# Fitting a helical minibinder to a winged helix-turn-helix regulator

How can a small protein cover a surface where greasy side chains lie among charges and exposed backbone? It must shield the nonpolar atoms from water without leaving polar groups short of partners. Here the surface belongs to a winged helix-turn-helix transcriptional regulator from an unclassified Mesorhizobium, and a 64-residue binder meets it with two helices.

Target sequence: MVSKTSKGRCVEACEFLEAVGNPTRLLVLAHLLDGEQSVNELLEKVGSNHTQAALSQNLAKLRRAGLVSTRRESQWIYYSCDSPAVRQLLAFLEDTFGDLRPKASHRAAHVSR

Starting binder: EPRLTLEQIAELFQQQKRWVEELSKNGGTANEPQVPPHLEQFKDDYDRFPDFFQKFLLRMIYGQ

In silico complex, binder last:
């Protein structure tokens, strides 16, 4: 029997799938699970074939779907993802299909201010 | 190295979205998604995807 909240949950599931059903957004989420990052840090990690404008549009879509949050520190904005659904999804994808991210070489995550 | 590209994985998510939409329309029933013909060579990997994703989505939808 479908309760009155089941339609709302179907809408939420469809919004989640639409938000993660994009290669750039999947990659962004994978990086954010390792820690919060600025737009410039994300742009470096997703690669030179992305513009800042396109990345910002994808971040806005993730924010509207409730999958990322922002934090202001002085003049800087940092994005983070603390969604258990995203963590479970990415763990499953990496177990099934292999590591989805370019290998970090590294030294890594630089926090810009 | 992933066995599927991020674009192919995103395509599978769009299939799962259509499945949820059919569940919503049909009162909790829908035909399970089929592996796309251009991904048939990865059928073993693909067969794990619907089982996990349906259980995951059903938990989200019905709280189970």
């Amino acid at each position: 029997m479908v309760s009155k909240t089941s339609k709302g949950r179907c809408v939420e599931a469809c919004e989640f799938l639409e938000a993660v059903g994009n290669p750039t957004r999947l990659l962004v989420l994978a990086h954010l699970l390792d820690g919060e990052q600025s737009v410039n840090e994300l742009l470096e990690k997703v690669g030179s074939n992305h513009t800042q404008a396109a990345l910002s549009q994808n971040l806005a879509k993730l924010r509207r779907a409730g999958l990322v949050s922002t934090r202001r520190e002085s003049q800087w904005i940092y994005y983070s993802c603390d969604s258990p659904a995203v963590r479970q999804l990415l763990a499953f994808l990496e177990d099934t299909f292999g590591d989805l991210r370019p290998k970090a070489s590294h030294r890594a995550a630089h926090v810009s201010r | 190295e992933p066995r599927l590209t991020l674009e192919q994985i995103a395509e599978l998510f769009q299939q799962q979205k259509r499945w949820v939409e059919e569940l919503s329309k049909n009162g909790g029933t829908a035909n399970e998604p089929q592996v796309p013909p251009h991904l048939e060579q990865f059928k073993d990997d693909y067969d794990r995807f619907p089982d996990f994703f349906q259980k995951f989505l059903l938990r989200m939808i019905y709280g189970q």

All structures and outcomes here come from computed models of the complex, with nothing measured. Every substitution is in the binder, and each trial is compared with the running best, initially the starting design.

## Trial 1

Q: What does F13->W + L57->I do, with one substitution in each helix?

A: The pair is predicted to be strongly deleterious and is dropped. Binder F13 sits among target V20, G21, L26, L89 and L93, while binder L57 touches target L17. The variant cannot be placed reliably. Tryptophan may be too bulky for this pocket, though the branched isoleucine could also contribute.

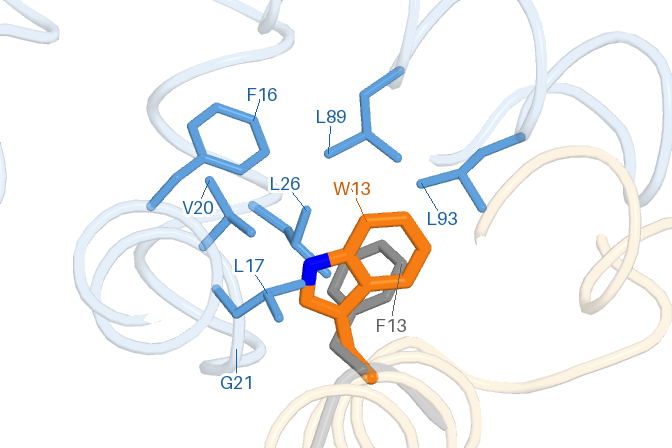
F13->W near target V20, L26, L89 and L93, with the old side chain gray, the new one orange and target residues blue. Here and below, any dashes link polar atoms that lie close in one sampled model; the text counts only contacts that most of the models share.

## Trial 2

Q: How does F13->S + L4->M fare?

A: It is also predicted to be strongly deleterious, so the starting design stays. Binder L4, in the opening loop, rests on target F97, but the variant has no dependable binding geometry. Small, polar serine would plausibly leave the nonpolar pocket underfilled, although this trial cannot separate the two substitutions.

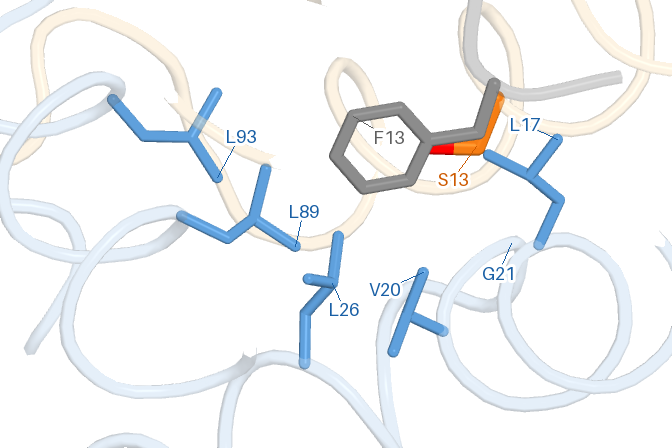
F13->S, laid onto the earlier design's pose, near target V20, G21, L26 and L89.

## Trial 3

Q: What if E7->I + K17->L turns two charges on helix 1 nonpolar?

A: The predicted effect is deleterious, and neither is kept. Binder E7 touches target P23; binder K17 lies along target C14, L17 and E18, forming a salt bridge with the last. Leucine cannot replace that charge pairing, a possible cost, but the variant's contacts are uncertain.

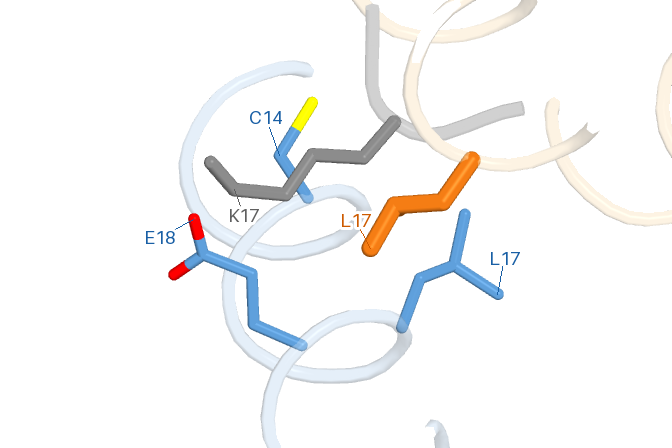
K17->L beside target C14, L17 and E18.

## Trial 4

Q: What follows from K17->M + F56->Q?

A: This combination is predicted to be deleterious and is set aside. Methionine resembles lysine's stalk without its charge, and glutamine removes a helix 2 ring that meets target F16, A85 and Q88. Either loss could matter, and the modelled complex is too uncertain to say which.

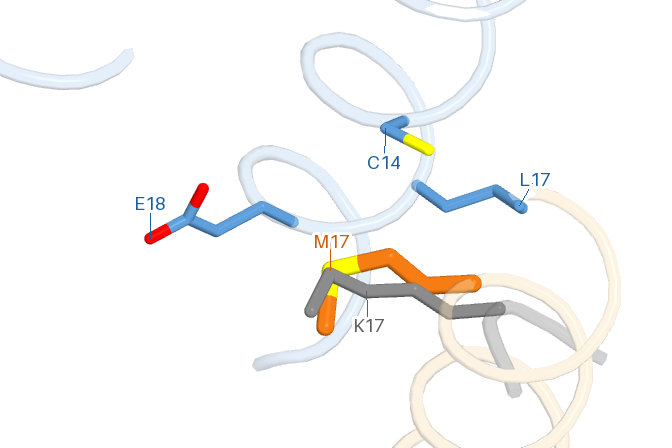
K17->M beside target C14, L17 and E18.

## Trial 5

Q: What does F56->I do alone?

A: It is predicted to be neutral, leaving the running best unchanged. Isoleucine still reaches target Q88 but loses target F16 and A85. Elsewhere, binder Q14 gains a hydrogen bond to target E18 and other packing shifts. The ring appears dispensable, at least when its replacement is nonpolar.

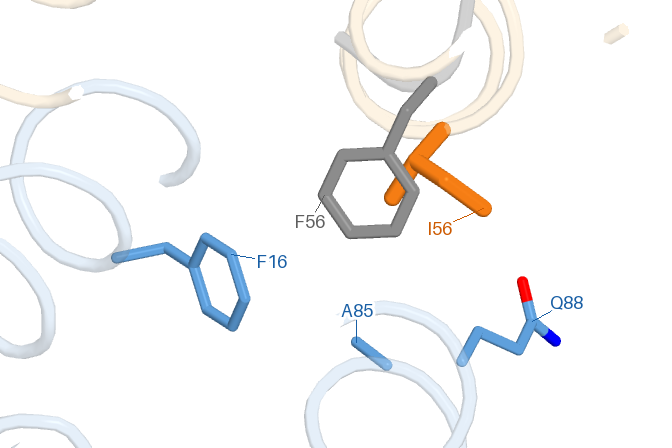
F56->I with target F16, A85 and Q88.

## Trial 6

Q: What happens when R3->K + R48->K swaps two arginines for lysines?

A: The prediction is neutral, and the arginines stay. Binder position 3 loses its hydrogen bond to the target T96 backbone but packs against target F97. Binder position 48 trades a salt bridge with target D95 and contact with T96 for packing on F92. The new contacts may offset the losses.

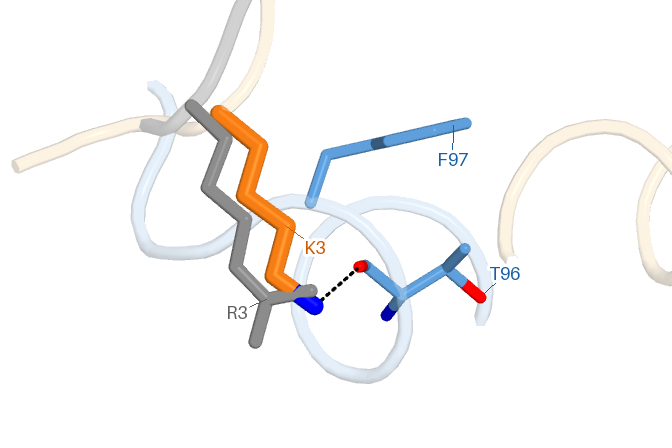
R3->K beside target T96 and F97.

## Trial 7

Q: How does L4->M behave on its own?

A: It is predicted to be beneficial and enters the running best. Methionine lies against target F97, as leucine does, and its flexible, sulfur-bearing chain may fit the ring better. Binder Q14 gains a hydrogen bond to target E18 while binder R3 and L57 lose contacts, so the cause is unclear. The result points to F13->S as the likely problem in trial 2.

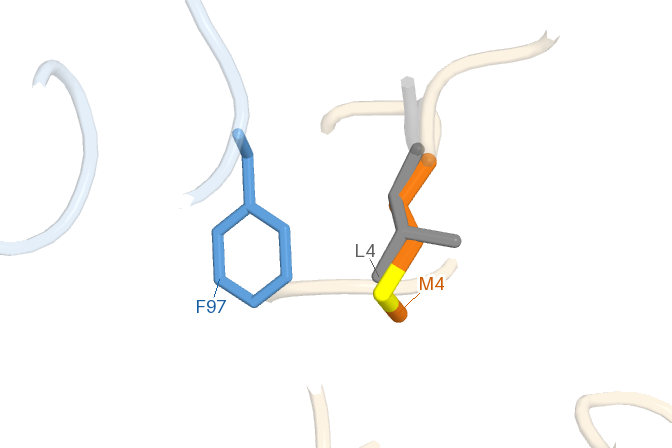
L4->M against target F97.

## Trial 8

Q: What comes of adding polar groups to helix 1 with L6->H + A10->S?

A: Together they are predicted to be deleterious, and both are discarded. Histidine hydrogen-bonds to the backbone of target L100, and serine to that of target N22. However, binder position 6 loses target L26, and binder K17 loses its salt bridge. The new hydrogen bonds may not repay those losses and the cost of stripping water from polar groups.

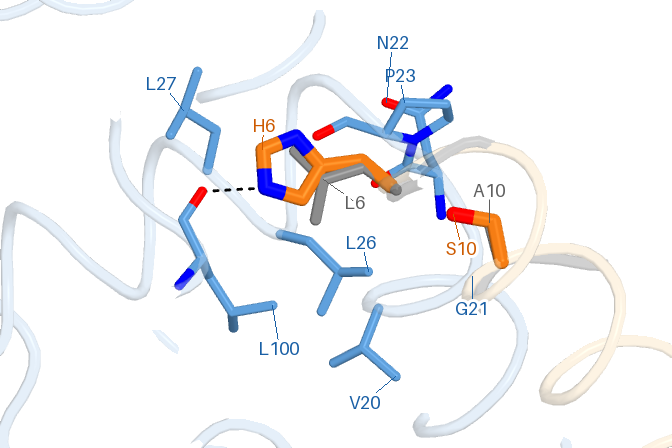
L6->H + A10->S near target N22, P23, L26, L27 and L100.

## Trial 9

Q: Where does K17->V + E21->M leave the design?

A: A strongly deleterious effect is predicted, so the running best stands. Binder E21 only grazes target C14, whereas binder K17 pairs with target E18. No reliable arrangement emerges for the variant. All three variants lacking this lysine fare worse, suggesting that its reach and charge matter, though each carries a second substitution.

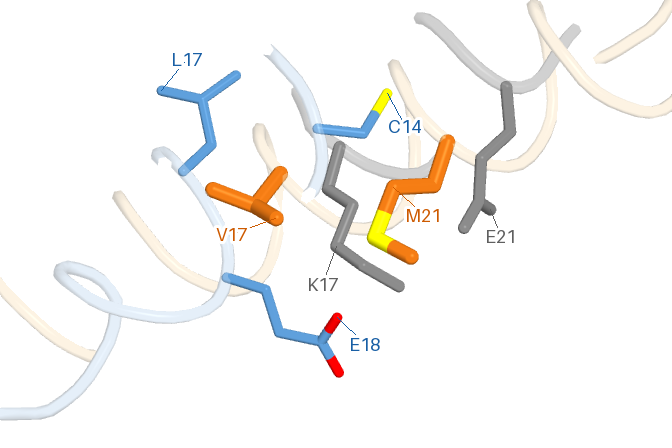
K17->V + E21->M with target C14, L17 and E18.

## Trial 10

Q: What if F13->L + L23->F exchanges two side chains along helix 1?

A: The exchange is predicted to be strongly beneficial, and both substitutions carry forward. Binder L13 keeps target V20, G21, L26 and L89 while releasing L17 and L93. Where binder L23 only brushes target V2, phenylalanine settles against both V2 and C10. Leucine may fit the pocket more comfortably while the new ring extends the interface, but neither can take sole credit.

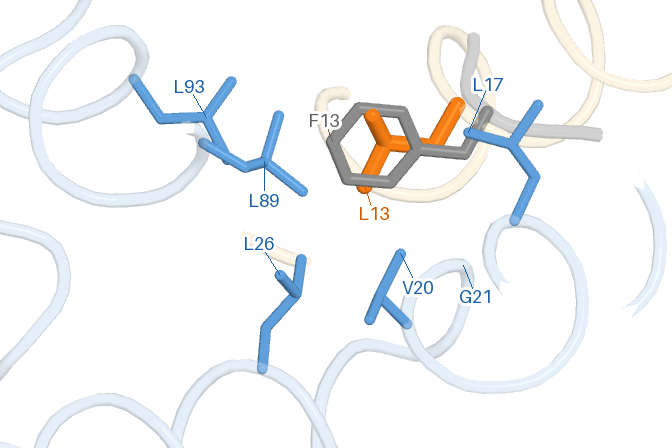
F13->L among target L17, V20, G21, L26, L89 and L93.

## Trial 11

Q: How does helix 2 respond to P50->N + F53->M?

A: The pair is predicted to be beneficial and joins the running best. Binder position 50 has no lasting target contact either way. At binder position 53, methionine keeps target L89 but gives up F92. The contacts do not explain the gain; removing proline might steady the helix, or methionine might ease packing.

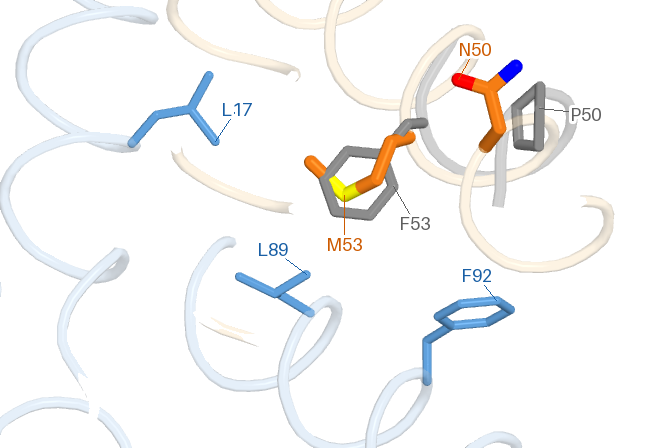
P50->N + F53->M with target L17, L89 and F92.

## Trial 12

Q: What does the extra hydroxyl of F52->Y do?

A: Its predicted effect is neutral, and phenylalanine remains. Binder F52 packs against target Q88, L89 and F92. Tyrosine keeps only the last of these packing contacts but hydrogen-bonds to the target Q88 backbone, apparently an even trade.

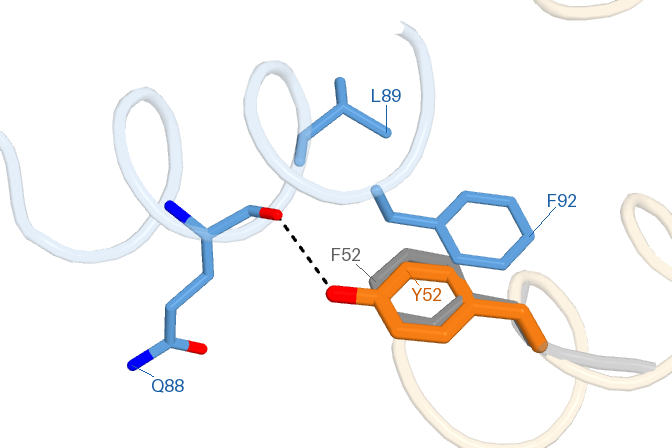
F52->Y beside target Q88, L89 and F92.

## Trial 13

Q: What about N31->P + D45->E?

A: These are predicted to be neutral together and are not adopted. Binder position 31 lies in a loop with no persistent target contact. On helix 2, either acidic side chain at position 45 meets target T96 and F97, so the extra length finds no new partner.

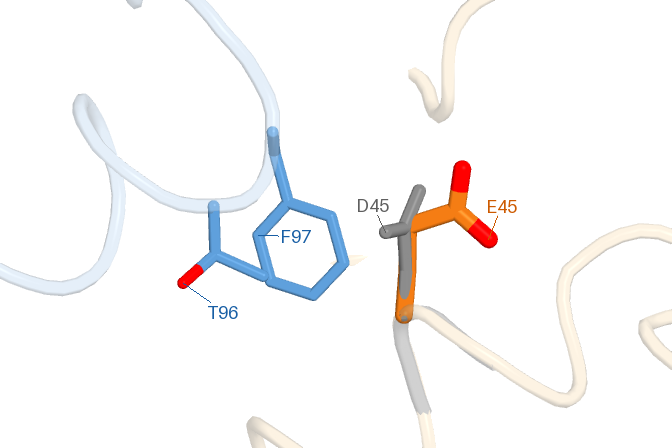
D45->E beside target T96 and F97.

## Trial 14

Q: What is the effect of R48->K by itself?

A: It is predicted to be neutral, so arginine stays. In the running best, binder R48 only skims target F92 and T96, and lysine does likewise. So marginal a contact probably cannot distinguish the two positive side chains.

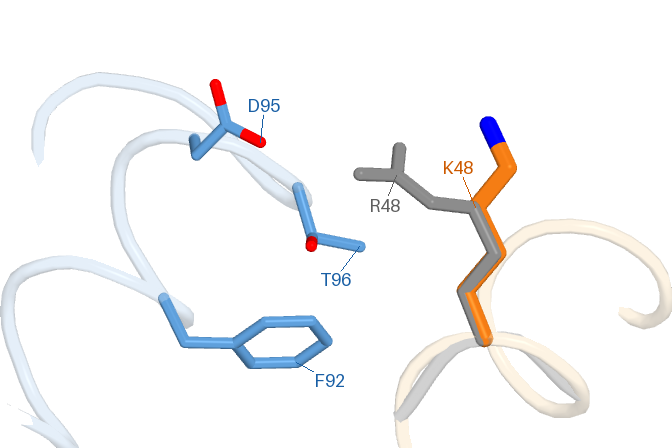
R48->K near target F92, D95 and T96.

## Trial 15

Q: How does F56->Y compare with the running best?

A: The computed outcome is neutral, and the substitution is left behind. Tyrosine retains target F16 and Q88 and hydrogen-bonds to the target A85 backbone, while binder F52 loses target L89. As in trial 12, an added hydrogen bond brings no clear predicted gain.

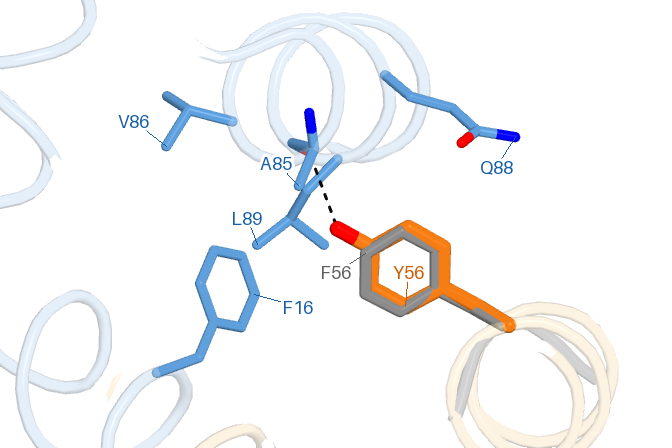
F56->Y near target F16, A85, Q88 and L89.

## Trial 16

Q: What happens when L58->K adds a charge to helix 2?

A: The change is predicted to be neutral and is not kept. Neither side chain steadily touches the target, so the charge can presumably remain in water.

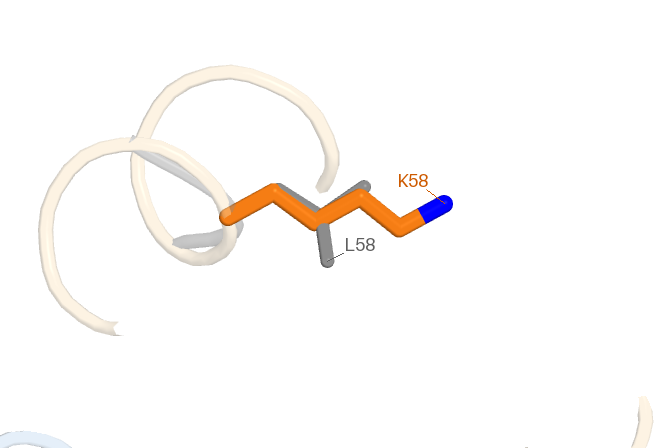
L58->K, with no target residue close enough to be drawn.

## Trial 17

Q: What do two tyrosines, R3->Y + I61->Y, bring?

A: They are predicted to be deleterious, and the running best holds. Binder R3 now hydrogen-bonds to the target D99 backbone; tyrosine loses that bond and scarcely reaches target F97 and R113. Binder Y61 keeps target C10 and adds R9. The lost bond or the added bulk could be responsible.

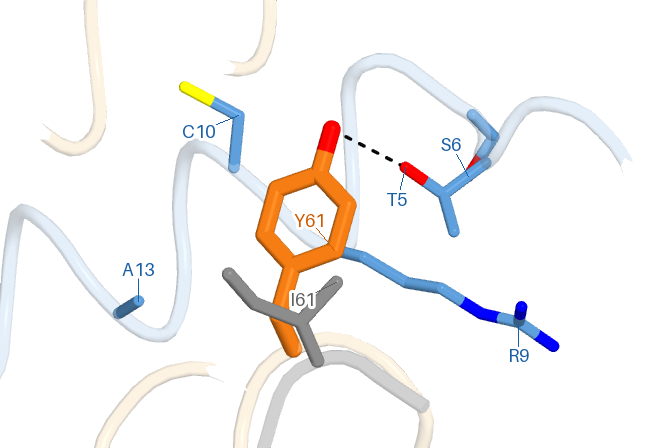
I61->Y near target S6, R9, C10 and A13.

## What this target wants from a binder

The overall best design carries L4->M + F13->L + L23->F + P50->N + F53->M. Together these are predicted to be strongly beneficial relative to the start, and the interface is modelled with confidence.

Final binder: EPRMTLEQIAELLQQQKRWVEEFSKNGGTANEPQVPPHLEQFKDDYDRFNDFMQKFLLRMIYGQ

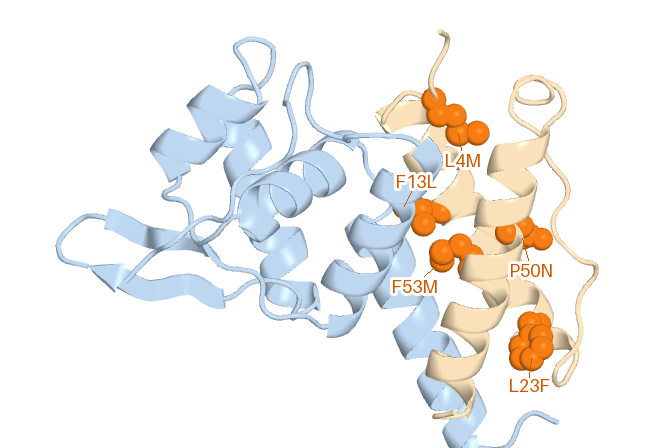
The final complex, with the target pale blue, the binder pale orange and side chains that differ from the start as orange spheres.

The predictions favor a largely nonpolar face with carefully sized side chains. Binder L6, I9, A10 and L13 cover the patch around target G21, P23 and L26, and methionine is preferred to leucine at binder position 4, against target F97. Leucine at position 13 is favored together with phenylalanine at 23, which reaches target V2 and C10. On helix 2, binder F49, F52 and M53 cover target L89, F92 and L93, with the methionine favored alongside asparagine at 50. Binder position 56 accepts phenylalanine, tyrosine or isoleucine.

Among polar contacts, the models favor keeping binder K17 beside target E18, where binder Q14 also forms a hydrogen bond. They argue against tryptophan or serine at binder position 13, a nonpolar residue at 17, polar residues at both 6 and 10, and tyrosines at both 3 and 61, although each warning rests on paired substitutions. Extra hydrogen bonds to the target backbone bring no predicted advantage in the trials where they come at the expense of packing.